User: The target is a DUF1801 domain-containing protein from Actinomycetota.

Target sequence: MPRNPEIDAWFAKKQHPLEAAMQAVRKITLGSDRRIRESIKWSTPTYEYEGNIFSFNPSKNFVSLLFHTGAKLPGSYAGLDGDGDTARVMRFSNLADVEARSAELVAVLQAWCAWKDEEL

Starting binder: MEFPKIESEDELEVFEGVVKSDNPEEFLEKLMKEINEAYEDDPEEGDRLAAIVFKALDWLEENQ

Predicted complex (target, then binder):
Amino acid sequence: MPRNPEIDAWFAKKQHPLEAAMQAVRKITLGSDRRIRESIKWSTPTYEYEGNIFSFNPSKNFVSLLFHTGAKLPGSYAGLDGDGDTARVMRFSNLADVEARSAELVAVLQAWCAWKDEEL
Amino acid sequence: MEFPKIESEDELEVFEGVVKSDNPEEFLEKLMKEINEAYEDDPEEGDRLAAIVFKALDWLEENQ
């Protein structure tokens, strides 16, 4: 499970009030499939497997995961919100929310990886 | 240069800004910060606008 030091540096500089919740999302994400990689893209942590899965939208009051092409993911997933043709958002209000709904996040991430494996 | 399908007035404005900018990625990153500051108490609208910025950023990544 390869943690990228650039992400550690980003958190240290950012000092986000919800960092604990964001770090929990990070841990869950990297643990969902060891092929998921993290990097800084566009000044924010971004998670990839055969394309961009999600980036944090580092808003102050919420942990927002912006799934760049979440609308294209086959199936329906709890917590994956939005009505456009491309993006979806999963939002958590705090660490307790992340812990309570971690299975929703894992389900989306595993579905993405399975979908991309079928396209390969 | 082919843009993705433009689906709203907000998307049109963002992509027009990309075309006009000498440094489109920097323009979009600044716009992202402005959105997050302006909409910190309205996450639904903030995230909607952020999604538009990320659509443009993804497009730039694909076309560089």
């Amino acid at each position: 499970m390869p943690r990228n030091p650039e992400i550690d540096a980003w958190f240290a500089k950012k000092q986000h009030p919800l960092e604990a919740a964001m770090q929990a999302v990070r841990k869950i994400t990297l643990g969902s499939d060891r092929r998921i990689r993290e990097s800084i893209k566009w000044s924010t942590p971004t998670y990839e497997y055969e394309g961009n899965i999600f980036s944090f939208n580092p808003s102050k009051n919420f942990v927002s995961l912006l799934f760049h092409t979440g609308a294209k993911l086959p199936g329906s997933y709890a917590g994956l919100d939005g009505d456009g043709d491309t993006a979806r958002v999963m939002r958590f209000s705090n660490l307790a929310d992340v812990e309570a709904r971690s299975a929703e996040l894992v389900a989306v991430l595993q579905a993405w990886c399975a979908w991309k494996d079928e396209e390969l | 240069m082919e843009f993705p399908k433009i689906e709203s007035e907000d998307e049109l404005e963002v992509f027009e800004g990309v075309v006009k900018s000498d440094n489109p990625e920097e323009f979009l990153e600044k716009l992202m910060k402005e959105i997050n500051e302006a909409y910190e108490d309205d996450p639904e609208e903030g995230d909607r606008l952020a999604a538009i910025v990320f659509k443009a950023l993804d497009w730039l990544e694909e076309n560089q």

All structures and binding outcomes here are computed predictions, not measurements.

The first round is A50E. Binder A50 only grazes target N57 and L66. What happens?

Model: The mutation is predicted to be deleterious, so the parent sequence stays. The variant cannot be placed reliably on the target; perhaps glutamate is too large or too charged for this spot.

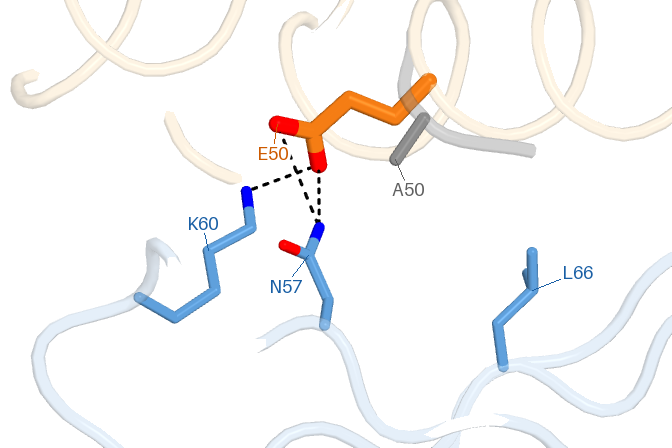
A50E beside target N57, K60 and L66, with the old side chain gray, the new one orange and target residues blue. Dashes in these pictures mark polar contacts in a single prediction; only those that persist from model to model count as bonds in the text.

User: What about D47G/E61Q? Binder D47 hydrogen-bonds to target N57 and S64, touches V89 and forms a salt bridge with R91. Binder E61 pairs with target K41, touches W42 and hydrogen-bonds to N52.

Model: The pair ranks far lower and is dropped. No dependable binding arrangement emerges. Losing both salt bridges is a plausible cause, but neither mutation can be blamed alone.

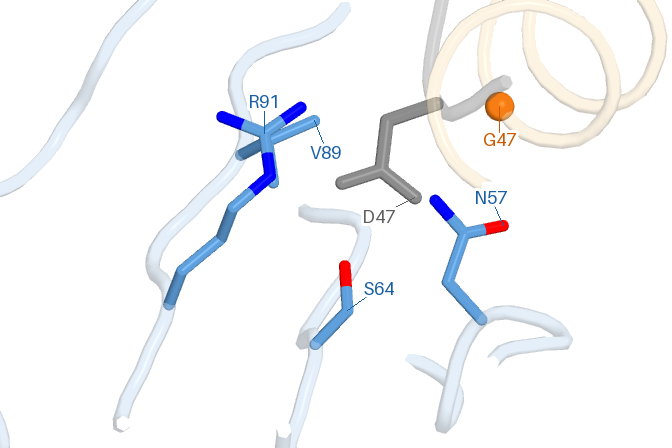
D47G with target N57, S64, V89 and R91.

User: And K55M, where the lysine just brushes target T86?

Model: It is predicted to be neutral and is not kept. Methionine makes equally little contact, suggesting a peripheral position. Elsewhere, binder M32 and Y39 gain contacts while E29 and N36 lose theirs.

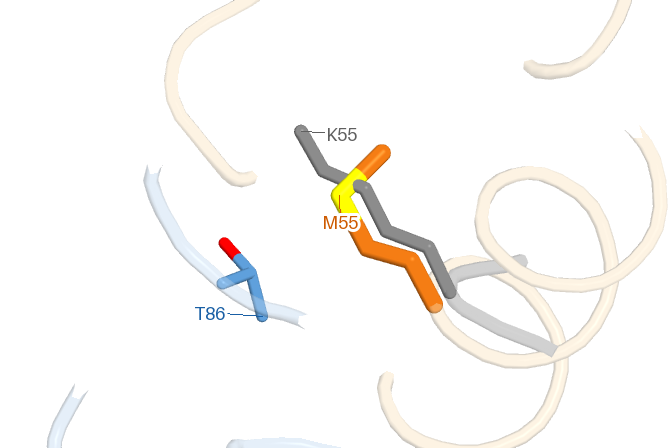
K55M beside target T86.

User: How does N36T/L57M fare? Binder N36 hydrogen-bonds to target N57, and binder L57 rests against target W42.

Model: It ranks about level with the parent sequence, which stays. T36 loses the hydrogen bond and only skims target N57, P58 and S59, while M57 still meets target W42. That ring trades binder F54 and E61 for L28 and L60, so gains and losses may cancel.

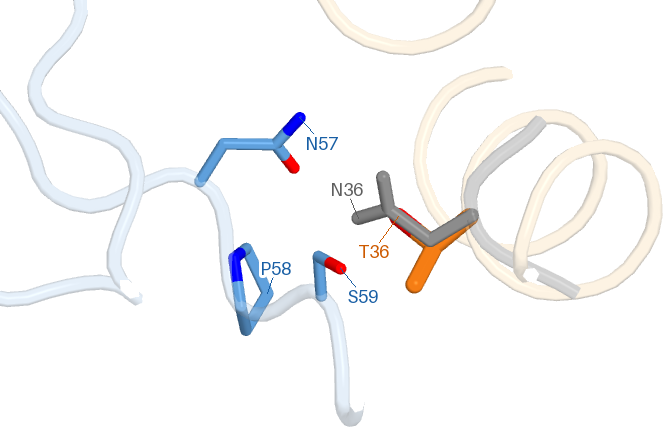
N36T with target N57, P58 and S59.

User: What does D47I do, replacing the aspartate that engages target N57, S64, V89 and R91?

Model: This variant is predicted to bind more weakly and is set aside. Isoleucine lies against target V89 and R91 but cannot supply the hydrogen bonds or salt bridge, which probably explains the loss. Binder E40 and D41 also lose hydrogen bonds to target N61.

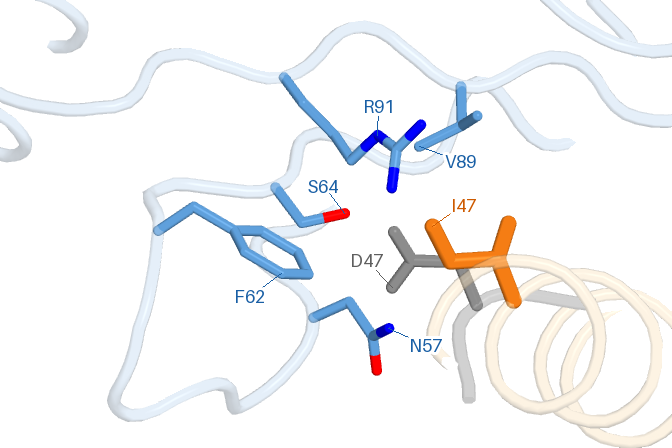
D47I among target N57, F62, S64, V89 and R91.

User: And L57K, at the leucine against target W42?

Model: The prediction is neutral, and leucine stays. Lysine still contacts W42, presumably through its long hydrocarbon stem. Binder E29 loses touch with that ring, and binder E61 loses its hydrogen bond to target N52.

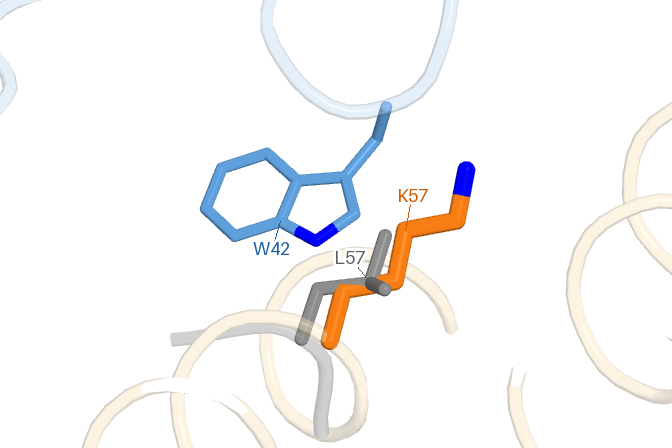
L57K beside target W42.

User: Next is F54Q. Binder F54 nestles among target W42, T44, S55, L66 and H68.

Model: It is predicted to be strongly deleterious and is discarded. The binder's placement becomes uncertain. A flexible, polar amide likely cannot replace an aromatic ring in this partly hydrophobic pocket.

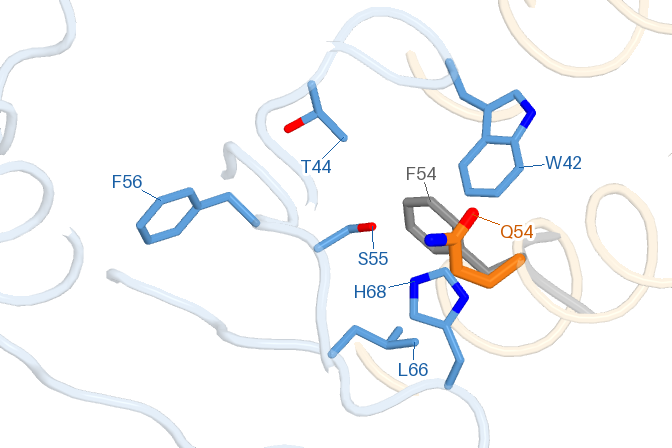
F54Q laid onto the parent sequence's pose, with target W42, T44, S55, F56, L66 and H68.

User: What about E61V, at the glutamate contacting target K41, W42 and N52?

Model: It ranks lower, so glutamate remains. There is no trustworthy structure to inspect, but valine can form neither the salt bridge nor the side-chain hydrogen bond, which may be the cost.

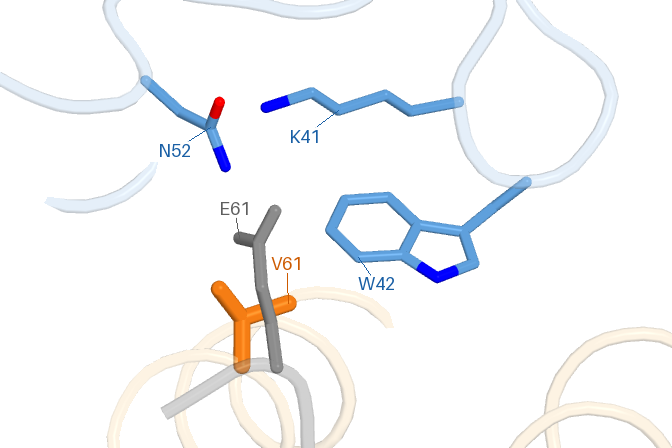
E61V with target K41, W42 and N52.

User: And E44D? Binder E44, early in helix 3, makes only glancing contact with target R91.

Model: E44D is predicted to be beneficial and joins the parent sequence. Aspartate forms a salt bridge with R91; the shorter side chain apparently positions the same charge better. Binder M32 and Y39 also settle against target P58, and Y39 against S59, though hydrogen bonds from binder E29, N36 and E40 disappear.

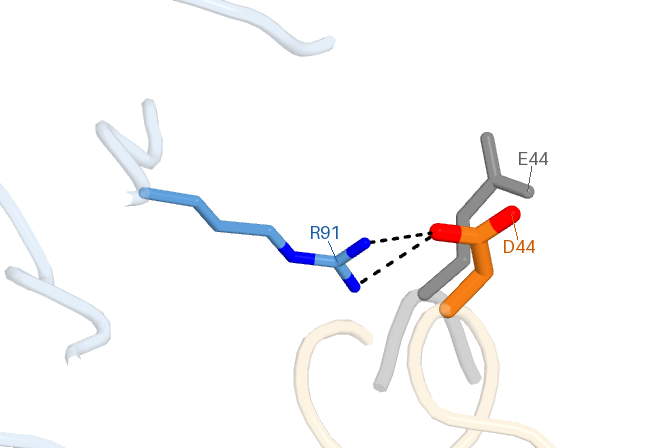
E44D beside target R91.

User: How does F54T do, in the pocket lined by target W42, T44, S55, L66 and H68?

Model: Predicted binding is far weaker, and phenylalanine stays. As with glutamine, no reliable pose emerges, consistent with this pocket needing a large hydrophobic group.

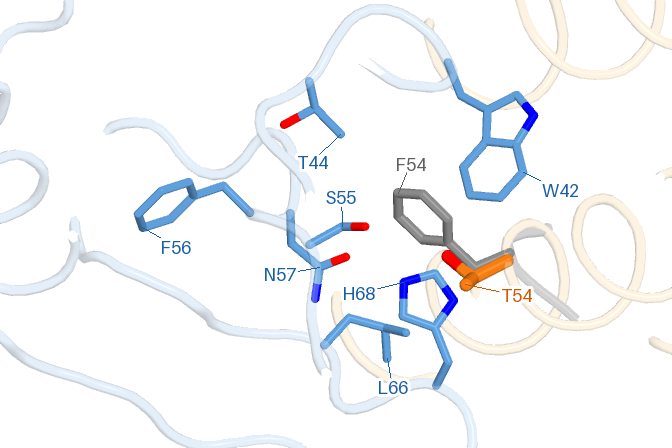
F54T laid onto the parent sequence's pose, with target W42, T44, S55, F56, N57, L66 and H68.

User: What of E61W, replacing the glutamate that reaches target K41, W42 and N52?

Model: It ranks below the parent sequence and is dropped. Tryptophan only skims W42 and loses both polar interactions, while binder F54 and D58 each lose an interaction with target H68. Together with valine, this suggests that hydrophobic surface cannot replace glutamate's polar bonds.

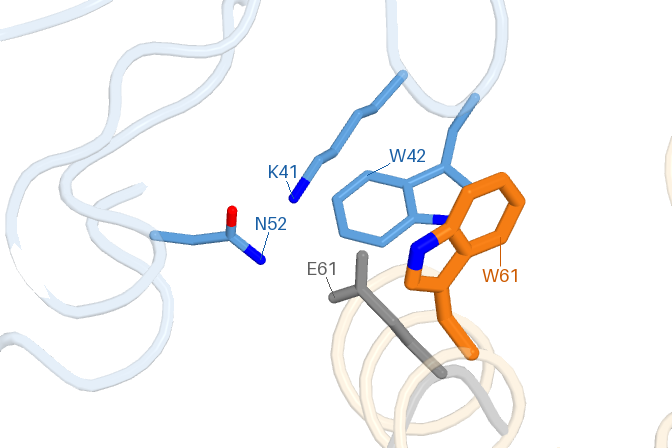
E61W with target K41, W42 and N52.

User: And L57V, where leucine leans on target W42?

Model: The mutation is predicted to be deleterious and is not kept. Valine still touches W42, and binder L28 joins it, but binder F54 and E61 lose that contact. Binder D47 also loses its hydrogen bond to target N57. Short, beta-branched valine may support the ring less well than leucine, methionine or lysine.

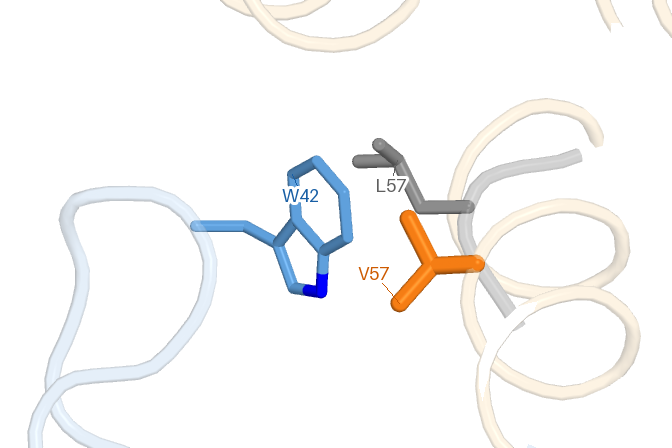
L57V beside target W42.

User: What happens with D58H? Binder D58 hydrogen-bonds to target N52 and H68 and sits against the latter.

Model: It ranks far lower, so aspartate stays. Histidine lies against target T69 instead, and binder M32 and Y39 lose their hold on the target's P58 loop. The ring probably cannot fit aspartate's hydrogen-bonding site, shifting the binder.

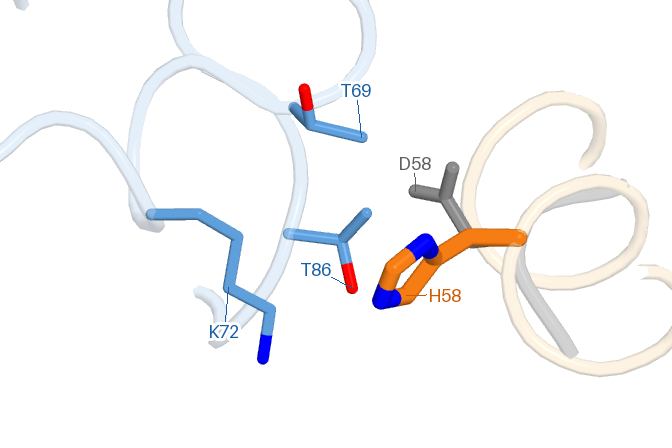
D58H with the old binder laid onto the new pose, showing target T69, K72 and T86.

User: How about N36A? In the current parent sequence, this helix 2 asparagine scarcely reaches target P58.

Model: The variant is predicted to bind much more tightly and becomes the parent sequence. Alanine fits against P58, with no other contact changes. A small, helix-favoring, nonpolar residue plausibly suits the proline ring better than asparagine or threonine, though threonine appears only alongside L57M.

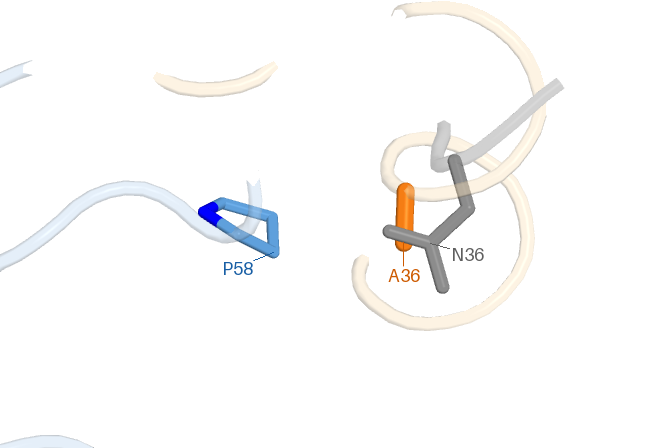
N36A beside target P58.

User: And M32L/L57Y? Binder M32 contacts target P58, and binder L57 contacts target W42.

Model: Together they are predicted to be deleterious, and neither is kept. Both new residues retain those partners, so the contacts do not explain the result or show which mutation is responsible.

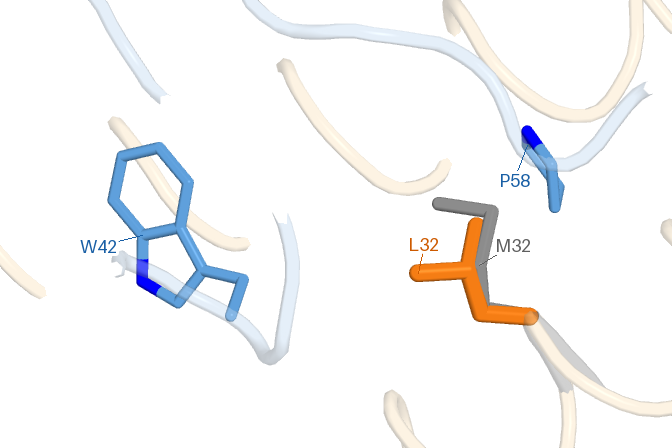
M32L with target W42 and P58.

User: What about V18A/A50S? Binder V18, in helix 1, has no persistent target contact, and binder A50 lightly touches target N57.

Model: The pair ranks higher, and both are carried forward. A18 still has no lasting contact, S50 just brushes target N57 and P58, and binder E29 gains contact with target W42. Small serine may fit where glutamate does not, but the gain has no clear explanation and cannot be assigned to either mutation.

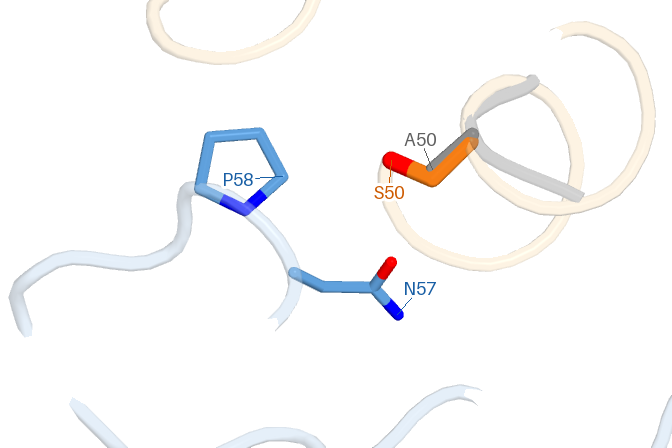
A50S with target N57 and P58.

User: Which design is best overall?

Model: The one carrying V18A/N36A/E44D/A50S, which ranks far higher than the start and has a confidently predicted interface.

Final binder: MEFPKIESEDELEVFEGAVKSDNPEEFLEKLMKEIAEAYEDDPDEGDRLSAIVFKALDWLEENQ

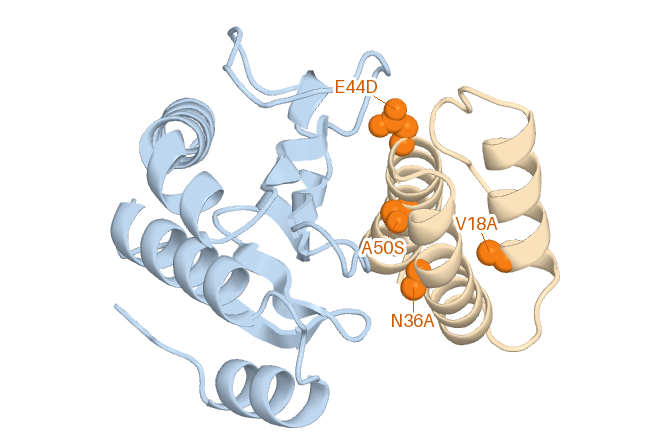
The final complex, with the target pale blue, the binder pale orange and side chains that differ from the start as orange spheres.

User: What does this target want from a binder?

Model: The predictions favor a hydrophobic anchor flanked by acidic residues along helix 3. Binder F54 fills the pocket around target W42, L66 and H68. On one side, binder D44 and D47 pair with target R91, and D47 also hydrogen-bonds to target N57 and S64. On the other, binder D58 bonds to target N52 and H68, and binder E61 to target K41 and N52.

Target P58 appears to prefer nonpolar neighbors from helix 2: a small alanine at binder position 36, alongside M32 and Y39. Against target W42, binder position 57 takes leucine or a long, flexible side chain, while binder position 50 seems best kept small.

The predictions disfavor smaller polar residues at binder position 54, hydrophobic replacements at 47 or 61, histidine at 58, valine at 57 and glutamate at 50.